# Mutations in a minibinder against a group I intron-associated PD-(D/E)XK endonuclease

A loop tyrosine, flanked by isoleucine and proline, marks the binding site on this endonuclease from Hyphomicrobiales. Around it lie a strand, a loop tryptophan and several arginines. All structures and effects described here came from computational prediction rather than measurement.

Target sequence: MSQYSLFDDDTPPKALRSTRNDVRTGDAAEALVLFKLLNWGFDAHDARRDLPYDIVVDVGDGRICRVQVKGRSNAKRSRWDYRATRGNWRSATGTYAYVDTDYDVSAFVALSLEKVIFVPGIYPTFRASTADFLRTDSEAQSWERALQVFKRKRLQ

Starting binder: QEDSDDFFDYPDYLISLYKKDPEEFKELAREFVRRNMLDGDLSAGEADFYINQFIDYIIFLAENQ

This is the structural model for those sequences.
Amino acid sequence: MSQYSLFDDDTPPKALRSTRNDVRTGDAAEALVLFKLLNWGFDAHDARRDLPYDIVVDVGDGRICRVQVKGRSNAKRSRWDYRATRGNWRSATGTYAYVDTDYDVSAFVALSLEKVIFVPGIYPTFRASTADFLRTDSEAQSWERALQVFKRKRLQ
Amino acid sequence: QEDSDDFFDYPDYLISLYKKDPEEFKELAREFVRRNMLDGDLSAGEADFYINQFIDYIIFLAENQ
């Protein structure tokens, strides 16, 4: 019996995992934010693909906090730079004659550091240093503070 | 006190500054937002909207600890 030759000529190549350069930056950033929110115990979910936000968080009291995620894989010259979609931040200023905003909280992701900074509201840009992301209190405290602002704004 | 933006001191440093010197806080917060959170083609009114949004956020945090 010689069954061992069955495998050596016709074994299909194992699918090679892509290098880090093939990682979808946006998808990876959303997954990281979702992981952190769930790990901290928040009721977070992916939003539909056609919305101006990426994650929704059920914060209780019948309210949904809408989070937009912006991801960068690596710093440039030790700086992390993010830009909001122009329609999103102009909607926040009322430029489109609406008072509603596209989302409530921004999540800025430094993927190579696996770190997130949450900022309440919409701004045209966000710039931070590697040191800002590496502070031990930057992630969960930034989320808690952004959530406090979100809860207050409902009551305006 | 560091004047560099190499460290993102937001919000702890700015909360502390608000409590000690509210006028200096507003001046620094305006510069911080202009440097780190605005686009170069904003009108003065648009810039003021974001600066005030940020100031209101820090004041809220400082007063609701």

Positions up to 65 belong to the binder, and all higher numbers cited belong to the target. Initially, binder helix 3 lay against Y123 and R145, the end of helix 2 paired with the backbone of T125 and R127, and helix 1 reached D132, R135 and R145. Each step was compared with the parent, the best design up to that point.

## Step 1: F7->Y and F32->Y

Predicted binding was stronger, and the variant became the parent. F7 had grazed S129 and D132, but neither new tyrosine held a steady target contact. F49 gained packing on Y96, although the contacts gave no clear explanation for the improvement.

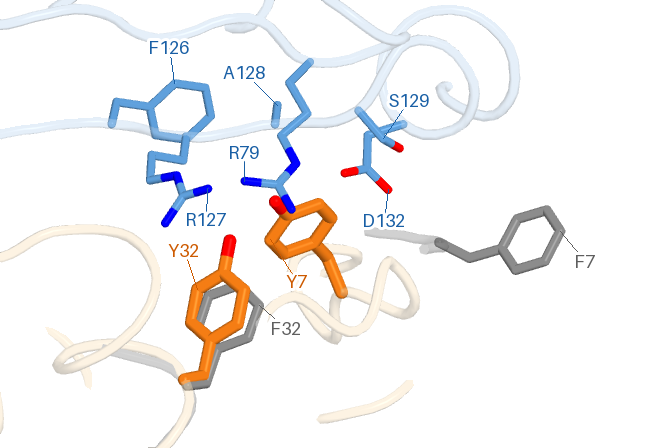
F7->Y and F32->Y near target F126, S129 and D132, with the old binder overlaid on the new pose (old side chains gray, new orange, target residues blue). The close-ups each come from a single predicted structure, whose polar contacts are dashed; some don't hold up in repeat predictions, and the text doesn't count them.

## Step 2: Y10->E and Y50->L

This pair weakened predicted binding and was dropped. E10 kept the packing on R135 and added a salt bridge. In helix 3, L50 touched W89, Y123 and P124 as Y50 had, while L38 lost contact with P124. Leucine may have fitted these rings less well than tyrosine, but neither mutation was tested alone.

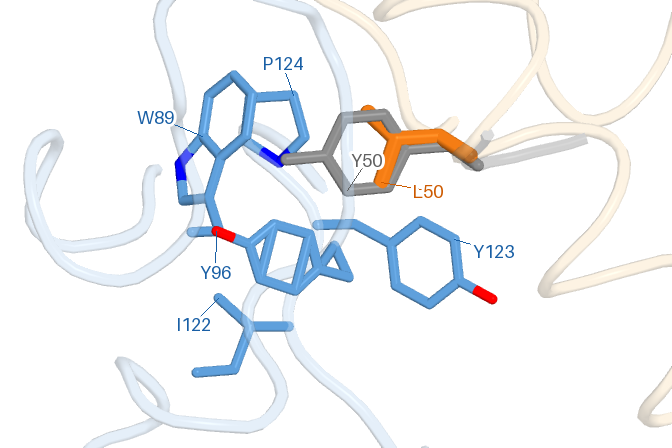
Y50->L beside target W89, Y123 and P124.

## Step 3: L61->P and N64->H

Predicted binding was far weaker, and the parent stayed. L61 had packed on R145 and N64 had brushed Q148, whereas the variant could not be placed reliably. Proline lacks a backbone NH and may have distorted the end of helix 3.

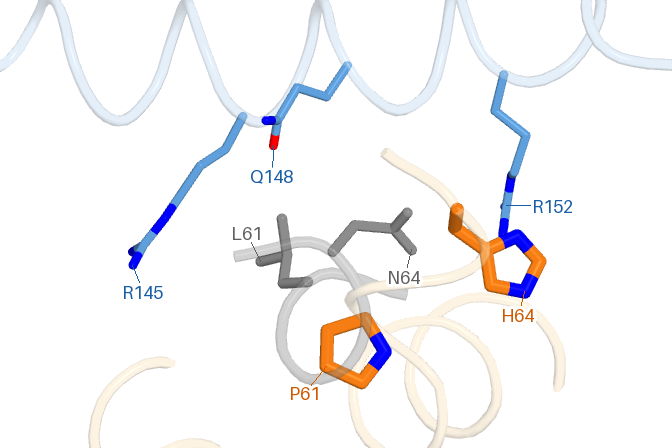
L61->P and N64->H overlaid on the parent's pose, near target R145, Q148 and R152.

## Step 4: R35->W and Y50->E

The mutations were discarded after a large drop in predicted binding. No dependable pose emerged. R35 had only skimmed R127, but Y50 had sat against W89, Y123 and P124, a largely nonpolar surface where a carboxylate would probably be costly to bury.

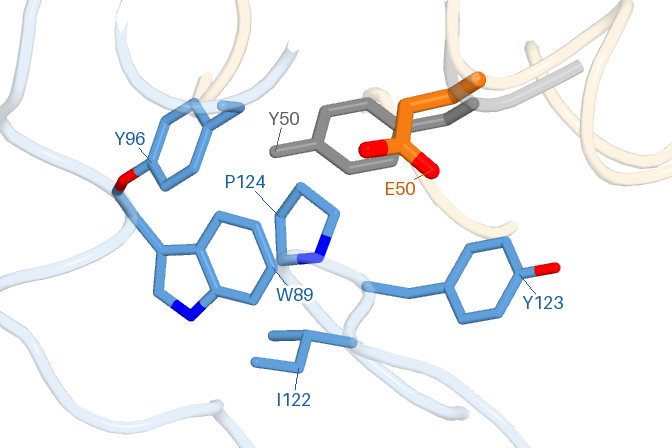
Y50->E overlaid on the parent's pose, near target W89, Y123 and P124.

## Step 5: D9->L and Q53->F

Binding was predicted to be much weaker, so neither was kept. L9 removed a like-charge pairing with D132 but also lost the packing there. Q53 had hydrogen-bonded to Y123 and the I122 backbone, while F53 could only pack on P120, G121 and Y123. The F54 backbone bond to Y123 disappeared too, suggesting that packing could not replace this polar network.

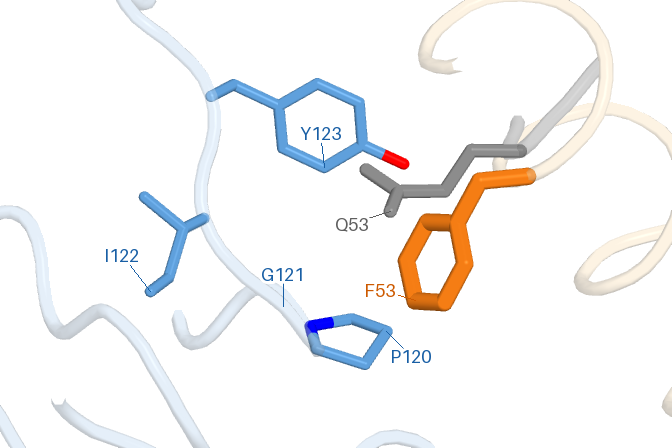
Q53->F against target P120, G121, I122 and Y123.

## Step 6: N36->E and D56->Q

Predicted binding fell sharply, leaving the parent in place. The variant's position on the target was uncertain. D56 had made no steady contact, but N36, in helix 2, had packed on R127 and shared a backbone hydrogen bond with it. Offering that arginine an opposite charge brought no evident benefit.

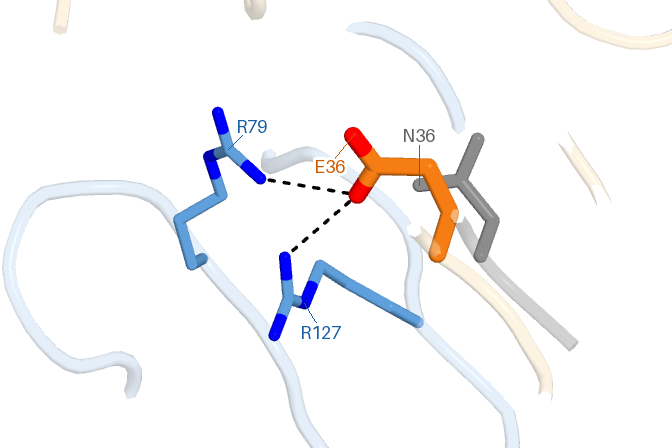
N36->E near target R79 and R127.

## Step 7: D6->G and Y7->F

Predicted binding was essentially unchanged, and the parent was retained. Neither original residue had held a steady contact. G6 now grazed D132, while F7 packed on I117, V119 and F126 and bonded through its backbone to D132. These extra contacts gave no net gain.

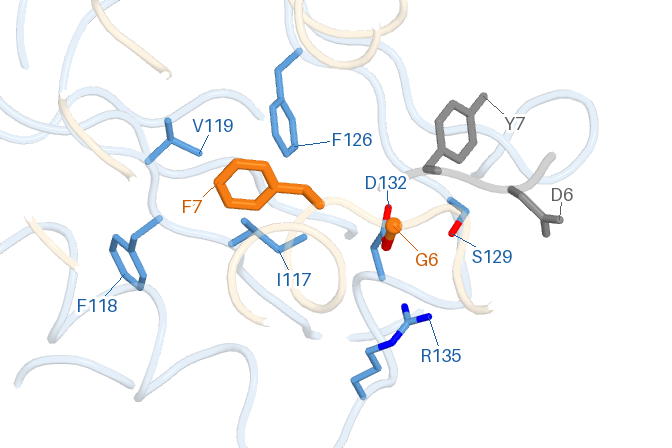
D6->G and Y7->F near target I117, V119, F126 and D132, with the old binder overlaid on the new pose.

## Step 8: Y50->M and L61->Q

The variant had far weaker predicted binding and was set aside. Its pose was too uncertain to assign contacts. Flexible methionine had replaced the ring facing W89, Y123 and P124, and polar glutamine had replaced the leucine on R145. Either could have undermined the packing of helix 3.

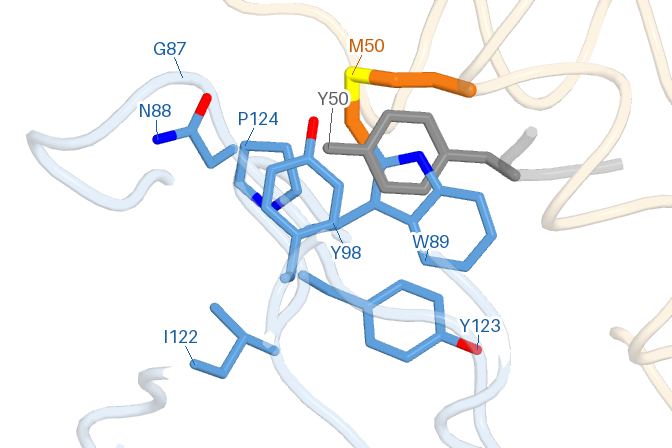
Y50->M near target W89, Y123 and P124.

## Step 9: Y7->T and N36->D

Much weaker binding was predicted, and the parent stood. Again no reliable pose was found. Y7 had lacked steady contacts, whereas N36 had engaged R127. Together with step 6, this hinted that an acid was unsuitable at position 36, though both substitutions came with a second mutation.

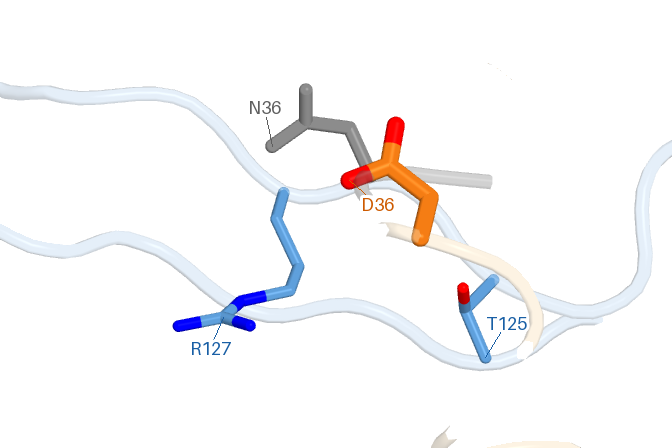
N36->D overlaid on the parent's pose, near target T125 and R127.

## Step 10: F60->L and N64->Q

These left predicted binding about level and were not adopted. F60, late in helix 3, had covered Q148, V149 and R152, but L60 reached only R152. The longer Q64 packed on Q148 and R152, and Y57 gained contacts with K153, possibly compensating for the missing ring.

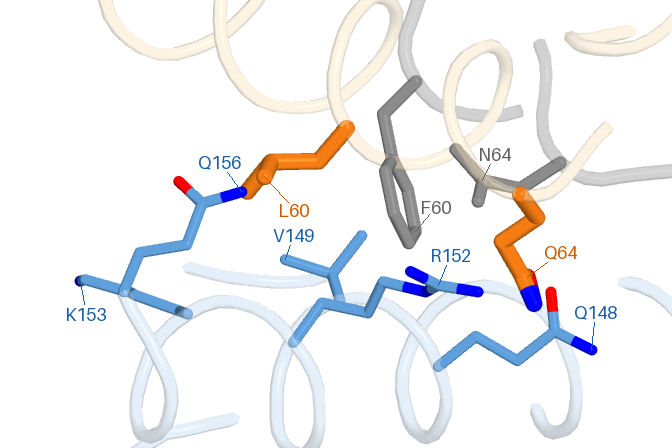
F60->L and N64->Q beside target Q148, V149, R152 and K153.

## Step 11: N36->S and L42->H

Predicted binding weakened, and the pair was dropped. S36 preserved the backbone bond to R127 but lost the packing on it. In the following loop, H42 packed on P124, which L42 had only brushed. Serine may have been too short, although a cost from the more polar histidine could not be excluded.

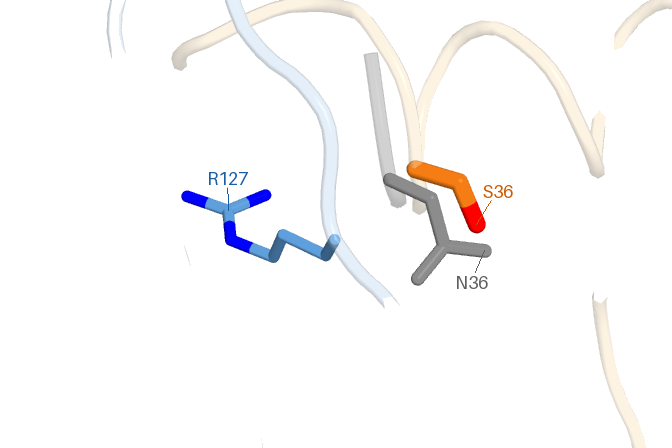
N36->S beside target R127.

## Step 12: G45->E and L61->V

Stronger predicted binding made this variant the new parent. V61 packed on R145 as leucine had, and position 45 remained without steady contacts. Glutamate favors helices more than glycine does and may have steadied helix 3. The like-charge pairing of D9 with D132 also disappeared, as did the F49 contact with Y96.

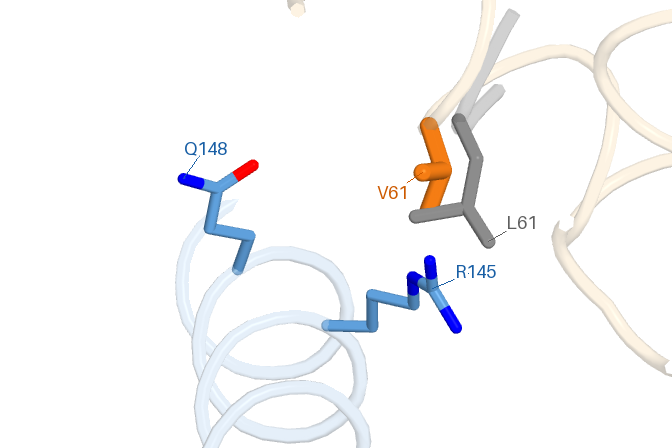
L61->V near target R145 and Q148.

## Step 13: R35->A and F54->L

Predicted binding was substantially weaker, and both were discarded. A35, like R35, made only glancing contact with R127. L54 kept the backbone bond to Y123 but lost the packing that F54 had supplied, pointing to a likely need for an aromatic ring against this tyrosine.

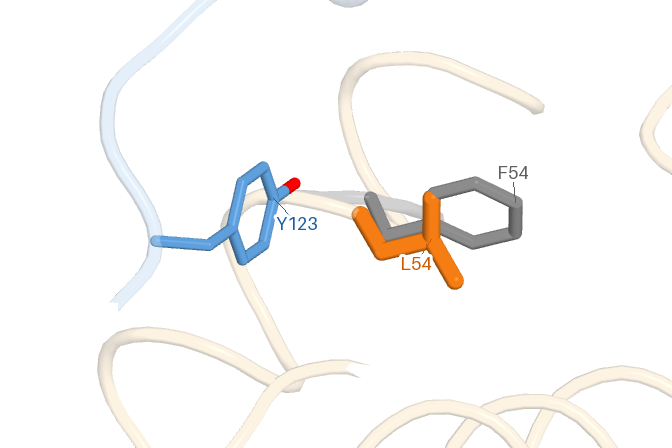
F54->L beside target Y123.

## Step 14: D3->Q and D5->Q

Little changed in predicted binding, so the parent remained. Neither N-terminal position held a steady target contact before or after neutralization. A salt bridge between D9 and R135 was lost without apparent penalty.

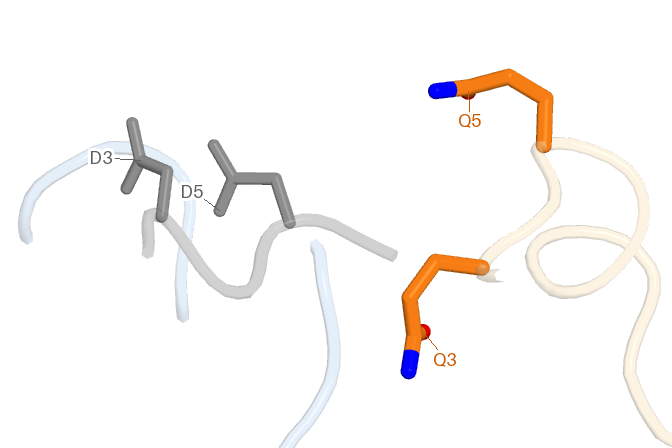
D3->Q and D5->Q, with the old binder overlaid on the new pose and no target residue close enough to draw.

## Step 15: D3->S and P11->V

Binding was predicted to be stronger, and both were carried forward. Position 3 still made no steady contact, and V11 only grazed R145, on which P11 had packed. D6 gained a hydrogen bond to S129, despite nearing the like-charged D132, and Y7 packed on F126. The D12 salt bridge to R145 and the N36 contacts with R127 were lost. Removing proline may have let helix 1 settle differently, but its effect was not isolated.

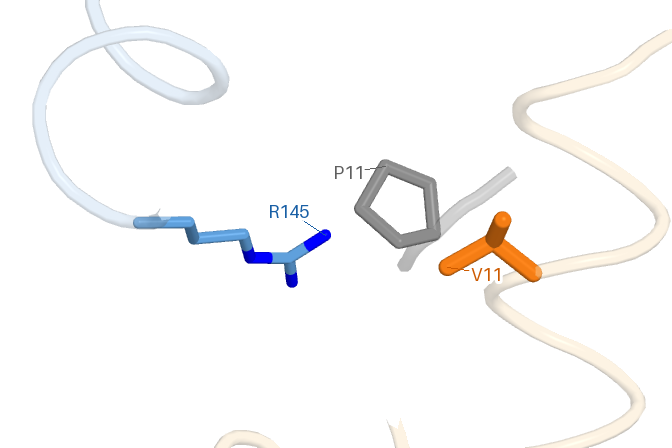
P11->V near target R145.

## Step 16: Y7->F and F8->V

Predicted binding became far weaker, and the parent was kept. F7 added I117 and V119 to the existing contact with F126. F8 had packed on I117, D132, R135, S138 and S142, whereas V8 packed only on R135 and S138. Both positions kept their backbone bonds to D132. Since Y7->F had been tolerated in step 7, the smaller residue at position 8 was the likelier cause.

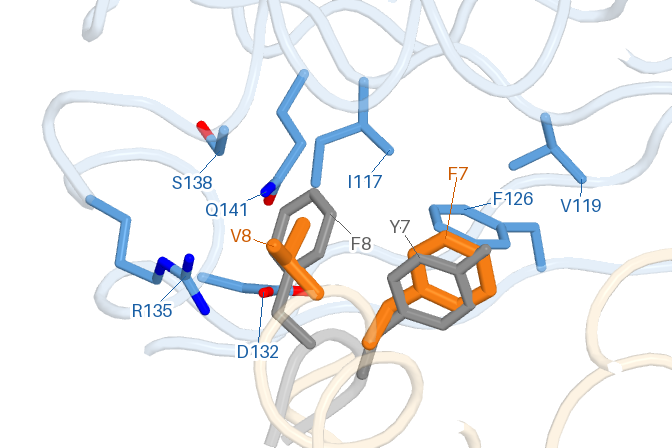
Y7->F and F8->V near target I117, F126, D132, R135 and S138.

## Step 17: Y7->F and V61->L

Predicted binding held roughly steady, and these reversions were not retained. F7 kept the contacts with F126 and D132 and added V119, while L61 packed on R145 as valine had. This further implicated F8->V in step 16 and suggested that the gain in step 12 owed more to G45->E.

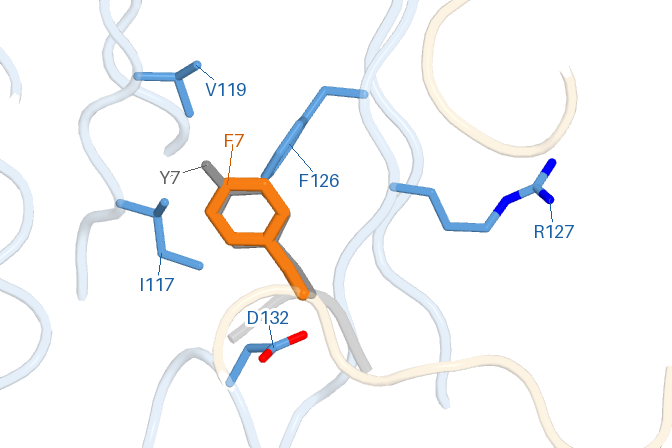
Y7->F near target V119, F126 and D132.

## Final design and preferences of the site

The best design came from step 15 and carried D3->S, F7->Y, P11->V, F32->Y, G45->E and L61->V. Its predicted binding was far stronger than that of the starting binder, with a confidently modelled interface.

Final binder: QESSDDYFDYVDYLISLYKKDPEEFKELAREYVRRNMLDGDLSAEEADFYINQFIDYIIFVAENQ

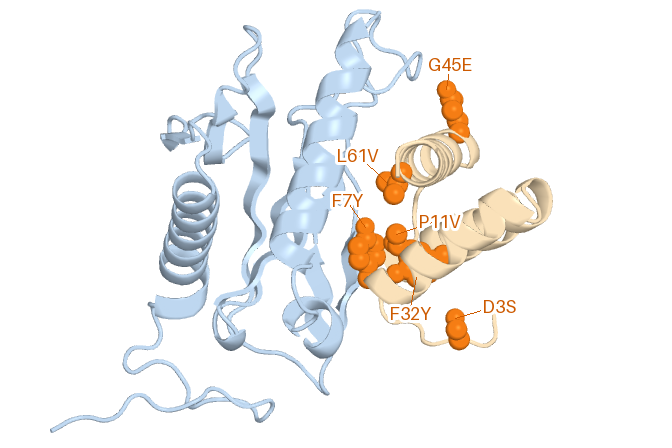
The final complex, with the target pale blue, the binder pale orange and side chains that differ from the start as orange spheres.

The predictions favored aromatic binder residues at positions 50 and 54 against target Y123, a hydrogen-bonding glutamine at 53 beside I122, and a large ring at 8 between I117, R135 and S142. Either aromatic residue tested suited position 7, and leucine or valine suited 61. The final model also relied on backbone bonds from M37 and L38 to T125, packing of Y57 and F60 on V149 and its neighbors, and salt bridges from D9, D12, D39 and D41 to target arginines.

The predictions disfavored smaller or nonaromatic replacements at 8, 50 and 54, phenylalanine at 53, acids or serine at 36, and proline or glutamine at 61. Because every step paired two mutations, these preferences remained inferences. The gains came from changes outside the aromatic cluster on Y123, with that cluster left intact.